Nanobody recognition of a DUF2783 domain-containing protein

The target was a DUF2783 domain-containing protein, or one domain of it, with this sequence: MPRATRNLRKTLDAVAENNETAAFDLMRAVEKLSDEVLRQRLLNTIHRLNQDAHELREARDAVERVSVKLA

The site lay on helices, where hydrophobic side chains sat among charged and polar ones. The binder was a nanobody, which started as: EVQLLESGGGEVQPGGSLRLSCAASGFTISDYYMSWYRQAPGKQREWVSTISQSGTTYYAESVKGRFTISRDNAKNTLYLQMSSLRAEDTAVYYCAKYSLESGPEVTFYMSWGQGTLVTVKP

A model of the two together, with the target as the first chain:
Amino acid sequence: MPRATRNLRKTLDAVAENNETAAFDLMRAVEKLSDEVLRQRLLNTIHRLNQDAHELREARDAVERVSVKLA
Amino acid sequence: EVQLLESGGGEVQPGGSLRLSCAASGFTISDYYMSWYRQAPGKQREWVSTISQSGTTYYAESVKGRFTISRDNAKNTLYLQMSSLRAEDTAVYYCAKYSLESGPEVTFYMSWGQGTLVTVKP
């Protein structure tokens, strides 16, 4: 497996984990919010972060499939 | 129907260990952030630990190094391994599921179990 491809998969995985951690931190903050407009904006942000983490992991898995095929 | 059933609580001596279990039904636990909370008598419920969808773990400062959250996806069960227990750990421990639903507005809510009592003798 090429080194560049392995590094790319590691980067995608790391960014996905960072998105999950940010979403969790925001969920903890949202539990304490009473401002409904800000709360809703943060809930939308949390949703996007989790969705992006999922898509990053799909991309990581797609890169792995291509690497296996080319090897 | 979402159900969370905690077990494994009991009385222990200071410095002792317990493992709490949370059997989940009606959903797949690895699809959600899953947490442990606790509530001591006369206090507000406080967050203890969380495991993410991918398995990343987070801990309250007061329990870092002493508690370990884990899950068994085949059994659909969440765990909390507690060690080096102290009197301040005495509480009812709750399993929680974080739900974030998309729609015209994104909604957030939590589903809770009934709790299991942990008593650390003075």

Residues are numbered sequentially along each chain, not by an antibody scheme. All structures and binding effects were computed, and none was tested by experiment.

The first mutant was Tyr33Glu + Tyr98Ser. In the binder's CDR1, Tyr33 lay against target Phe24 and Met27 and hydrogen-bonded to Asn50 and the Glu20 backbone. In CDR3, Tyr98 touched target Met27 and hydrogen-bonded to Glu31. Predicted affinity fell sharply, and no reliable complex emerged. Stripping two rings from a hydrophobic patch was the likely cause, though their effects were not separated.

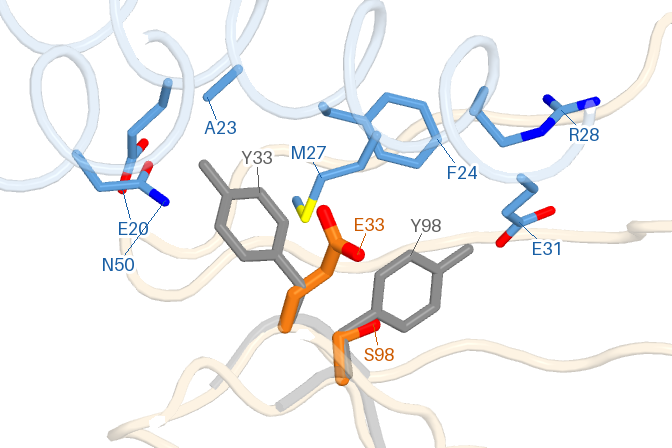
Tyr33Glu + Tyr98Ser overlaid on the baseline pose, with old side chains gray, new ones orange, and target residues including Phe24, Met27 and Glu31 blue. Only one of the repeated predictions is pictured each time, with dashes for its possible hydrogen bonds; the text goes by what most predictions agree on, which may be fewer bonds.

Leu100His changed a CDR3 residue that rested on target Ile46 and His47. The predicted loss was large, and the binder could not be placed with confidence. A polar ring may have been a poor match for the surface that leucine covered.

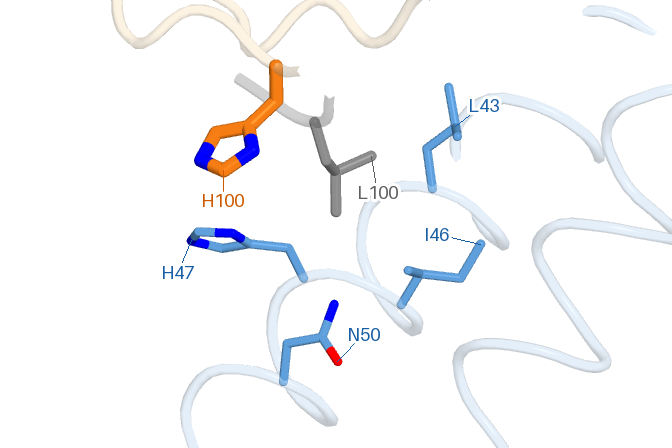
Leu100His overlaid on the baseline pose, near target Leu43, Ile46 and His47.

Ser54Trp + Met110Ile altered two loops. Ser54 in CDR2 hydrogen-bonded to target Glu20 and Arg57, while Met110 in CDR3 only grazed target Glu31. The mutant was predicted to bind more tightly and became the baseline. Trp54 lay against target Glu20, Asn50 and Arg57, and Ile110 made fuller contact with Glu31. Added packing may have outweighed the lost hydrogen bonds, but neither substitution could be credited alone.

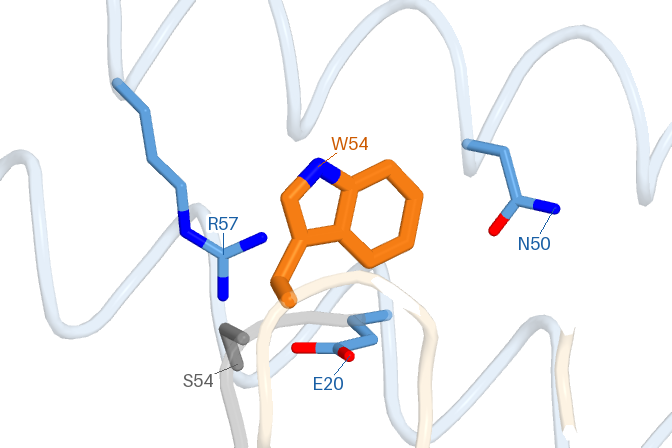
Ser54Trp with target Glu20, Asn50 and Arg57.

Thr50Trp enlarged a CDR2 residue that touched target Phe24. Predicted affinity was lower. The indole reached both Phe24 and Glu20, but binder Phe108 lost a backbone hydrogen bond to target Arg39, suggesting that the bulk shifted the way the nanobody sat.

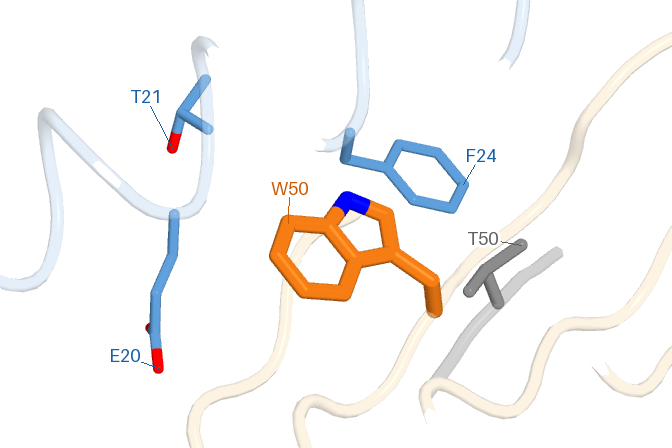
Thr50Trp with target Glu20, Thr21 and Phe24.

Nearby in CDR2, Ser52Tyr replaced a serine that hydrogen-bonded to target Glu20. This mutant was predicted to bind far more weakly. The tyrosine bonded to the Glu20 backbone and touched Phe24, while binder Tyr58 lost contact with target Phe24, and binder Trp54 with target Asn50. The new ring probably crowded its neighbors.

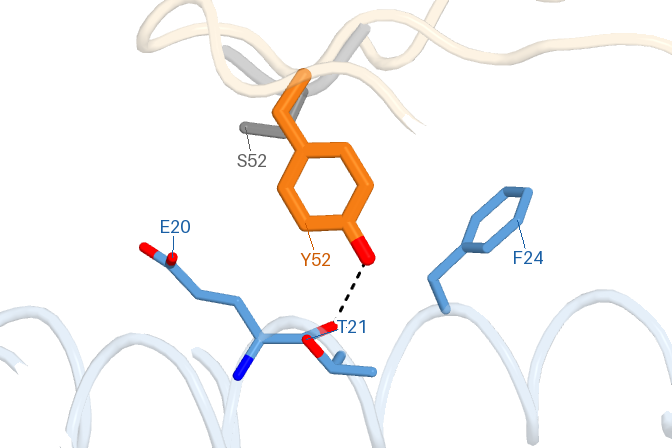
Ser52Tyr beside target Glu20, Thr21 and Phe24.

Tyr58Ile exchanged a CDR2 residue that covered target Thr21 and Phe24 and hydrogen-bonded to Thr21. The result was a predicted gain, and the substitution was carried forward. Isoleucine kept both packing contacts without the hydrogen bond, and binder Thr56 gained a bond to target Arg57. A more compact hydrophobic group may have let the loop settle better against the helix.

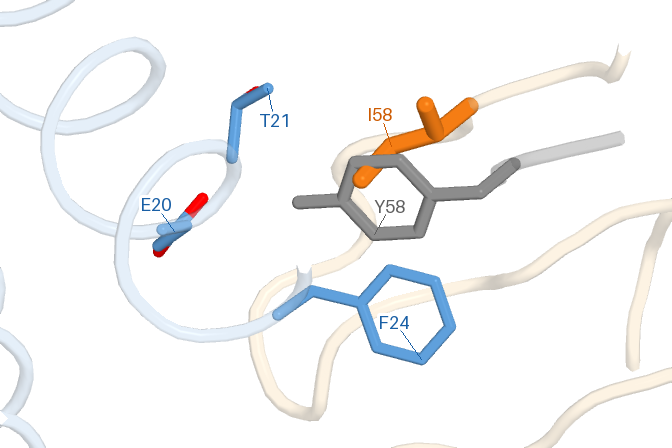
Tyr58Ile with target Glu20, Thr21 and Phe24.

Thr50Ile + Ile58Ser changed two residues that met target Phe24, the second of which also met Thr21. Binding was predicted to weaken. Both new side chains still touched Phe24, but Ser58 did not reach Thr21, and binder Thr56 lost its bond to target Arg57. Reduced hydrophobic cover at position 58 was a plausible cause, although Ile50 may have contributed.

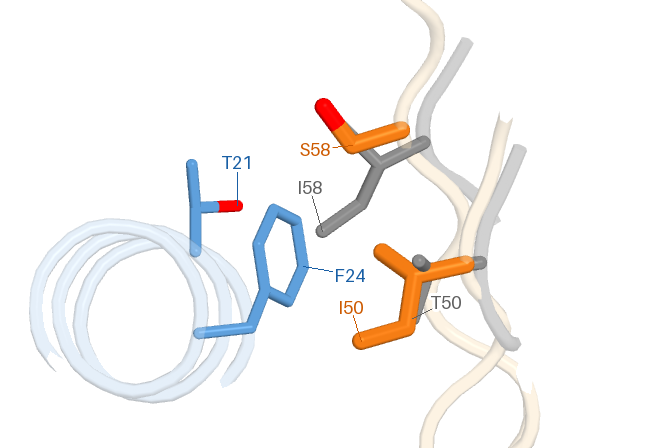
Thr50Ile + Ile58Ser with target Thr21 and Phe24.

Tyr98Glu put a carboxylate in place of a ring that, in this baseline, lay on target Phe24 and Met27. A large predicted loss followed. Glu98 formed a salt bridge with target Arg28 but gave up both hydrophobic contacts. Surface ion pairs compete with water, and this one apparently could not repay the lost packing.

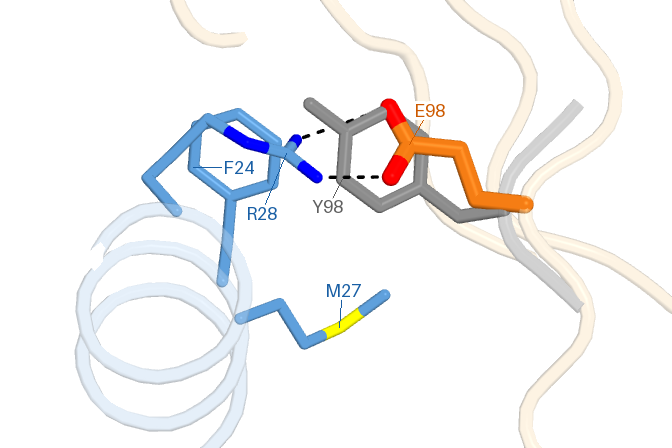
Tyr98Glu with target Phe24, Met27 and Arg28.

Trp54Gly removed the side chain that spanned target Glu20, Asn50 and Arg57. Predicted affinity was higher, and this mutant became the baseline. The Gly54 backbone hydrogen-bonded to Glu20. Binder Tyr33 also recovered its bond to the Glu20 backbone, and binder Leu100 its contact with target His47, both of which had disappeared with Ser54Trp + Met110Ile. Close backbone approach seemed to suit this polar edge better than a large ring did.

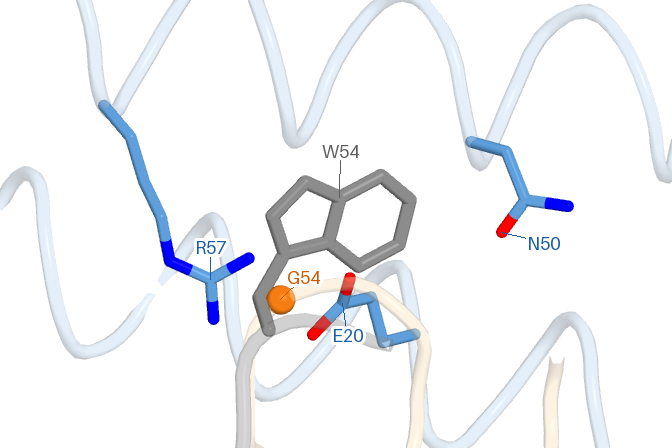
Trp54Gly with target Glu20, Asn50 and Arg57.

Tyr33Phe + Tyr98Trp varied the two rings on target Phe24 and Met27, removing the hydroxyl through which Tyr33 bonded to target Glu20 and Asn50. Predicted affinity was essentially unchanged, and the baseline was retained. Phe33 preserved the packing, while Trp98 extended to target Arg28 and Glu31. Aromatic cover appeared to matter more than the hydroxyls, though a gain at one position could have masked a loss at the other.

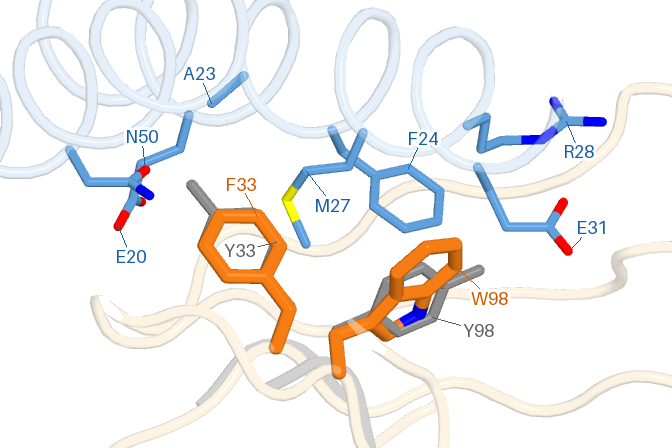
Tyr33Phe + Tyr98Trp with target Phe24, Met27, Arg28, Glu31 and Asn50.

Ile58Trp placed an indole where isoleucine touched target Thr21 and Phe24. The mutant was predicted to bind more weakly. Trp58 kept those contacts and added target Glu20, but binder Thr56 no longer lay against that glutamate. As with tyrosine here, a large ring may have hindered the fit of the surrounding loop.

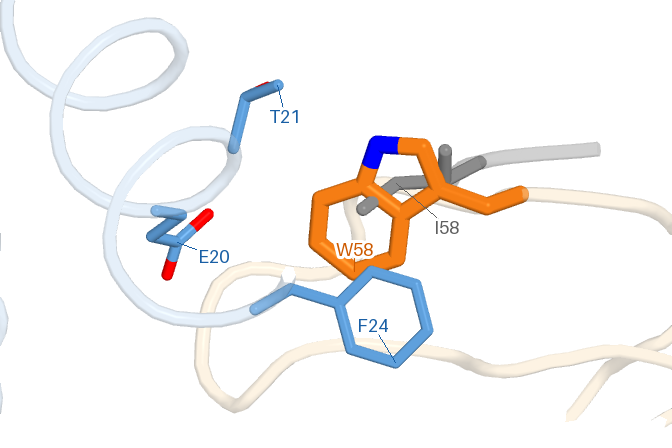
Ile58Trp beside target Glu20, Thr21 and Phe24.

Tyr33Phe + Leu100Asp again removed the hydroxyl that bonded to target Glu20 and Asn50, and also replaced the leucine now resting on target Leu43 and His47. Predicted affinity was far lower, with no dependable binding geometry. Because Phe33 had been tolerated alongside Trp98, suspicion fell on Asp100, whose charge would be costly to bury beside Leu43.

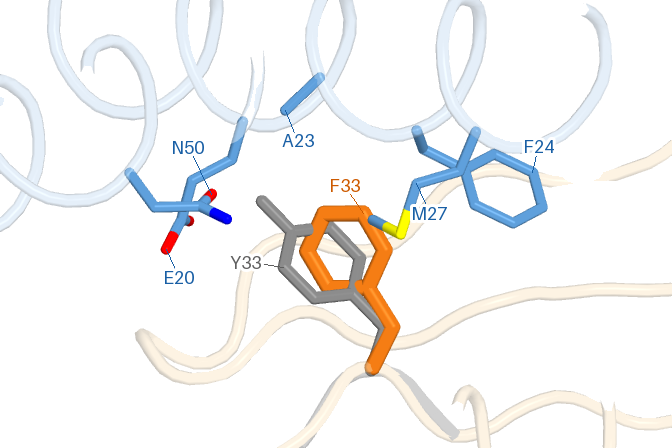
Tyr33Phe overlaid on the baseline pose, near target Glu20, Phe24, Met27 and Asn50.

In CDR3, Val106Pro changed a residue that touched target Leu43 and made a backbone hydrogen bond to Gln40. The substitution was predicted to be about neutral and was not kept. Proline lost the bond but contacted both residues, and binder Ser102 reached target His47, which perhaps compensated.

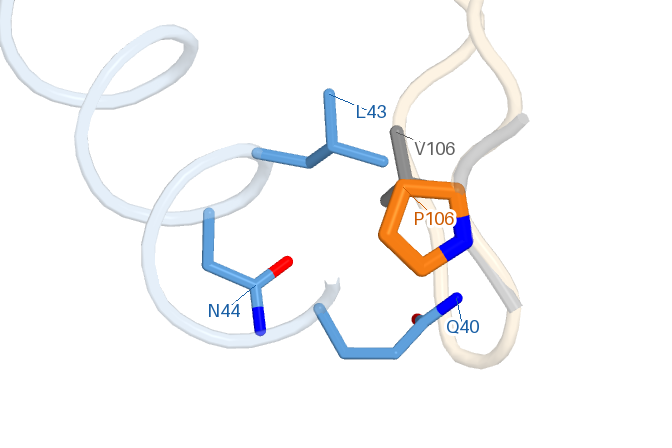
Val106Pro with target Gln40, Leu43 and Asn44.

Tyr33Arg + Thr50Leu altered the ring over target Phe24 and Met27 together with the threonine beside Phe24. The predicted loss was severe, and modeling gave no trustworthy arrangement of the pair. A charge on the hydrophobic patch was the probable liability, as in the mutant carrying Glu33, but the larger Leu50 could have shared the blame.

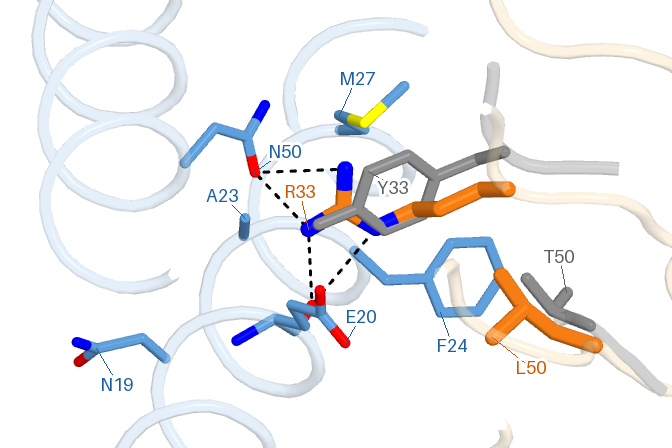
Tyr33Arg + Thr50Leu near target Glu20, Phe24, Met27 and Asn50.

Ile58Leu moved the branch point of the side chain on target Thr21 and Phe24. Predicted binding stayed much the same, and Ile58 remained in the baseline. Leucine made the same contacts, which suggested that size and aliphatic character counted for more than exact shape.

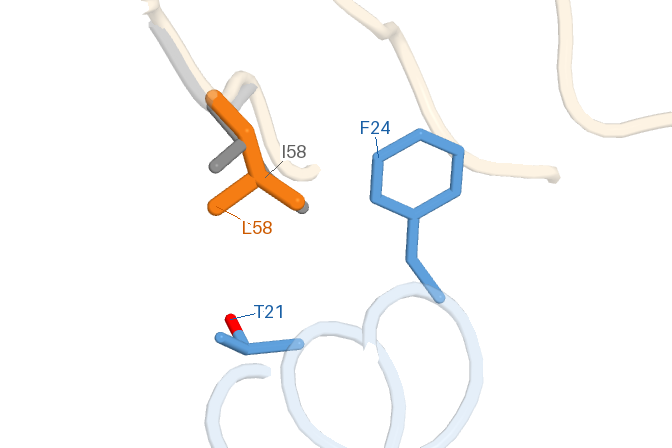
Ile58Leu with target Thr21 and Phe24.

Gly54Tyr added a phenol where the binder's backbone hydrogen-bonded to target Glu20. The outcome was a predicted loss. Tyr54 touched target Glu20 and Arg57 and bonded to the target's His54, but its backbone bond was gone. As in the Trp54 designs, binder Tyr33 lacked its bond to target Glu20, and binder Leu100 its contact with target His47, so a ring here probably disturbed the wider interface.

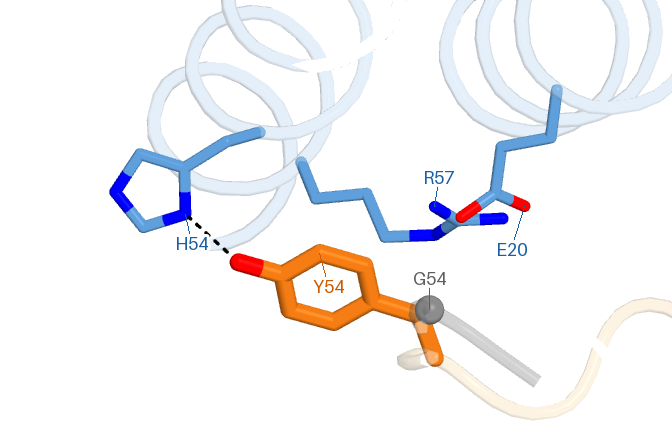
Gly54Tyr with target Glu20, His54 and Arg57.

The best design differed from the start by Ser54Gly + Tyr58Ile + Met110Ile and was predicted to bind far more tightly, through a confidently modeled interface. Its sequence was: EVQLLESGGGEVQPGGSLRLSCAASGFTISDYYMSWYRQAPGKQREWVSTISQGGTTIYAESVKGRFTISRDNAKNTLYLQMSSLRAEDTAVYYCAKYSLESGPEVTFYISWGQGTLVTVKP

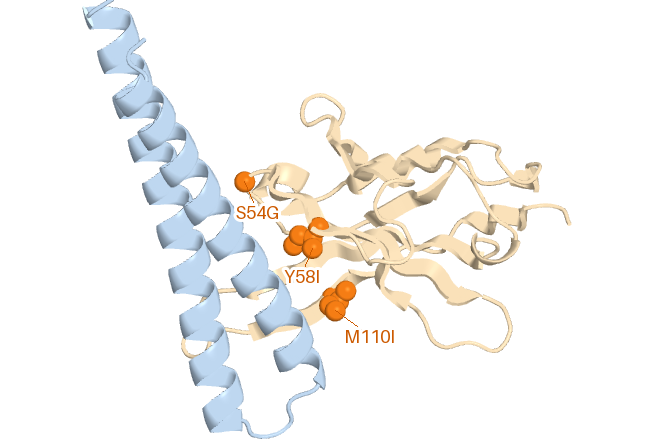
The final complex, with the target pale blue, the binder pale orange, and the side chains that differ from the start as orange spheres.

Overall, the predictions favored aromatic residues at binder positions 33 and 98 over target Phe24 and Met27, and leucine at 100 against target Leu43 and His47. Binder Trp47 and Phe108 added hydrophobic contacts but were never varied. Position 58 was best served by isoleucine or leucine, and 106 accepted valine or proline. Ile110 lay against target Glu31, though it was never tested alone.

Around target Glu20 and the adjacent Phe24, the predictions favored small CDR2 residues: Thr50, Ser52 and Gly54. The changes to avoid were large rings at binder positions 50, 52, 54 and 58, charges at 33 or 98, and polar replacements for Leu100. Rings added to CDR2 often made new contacts yet lowered predicted affinity, apparently because they cost other residues theirs.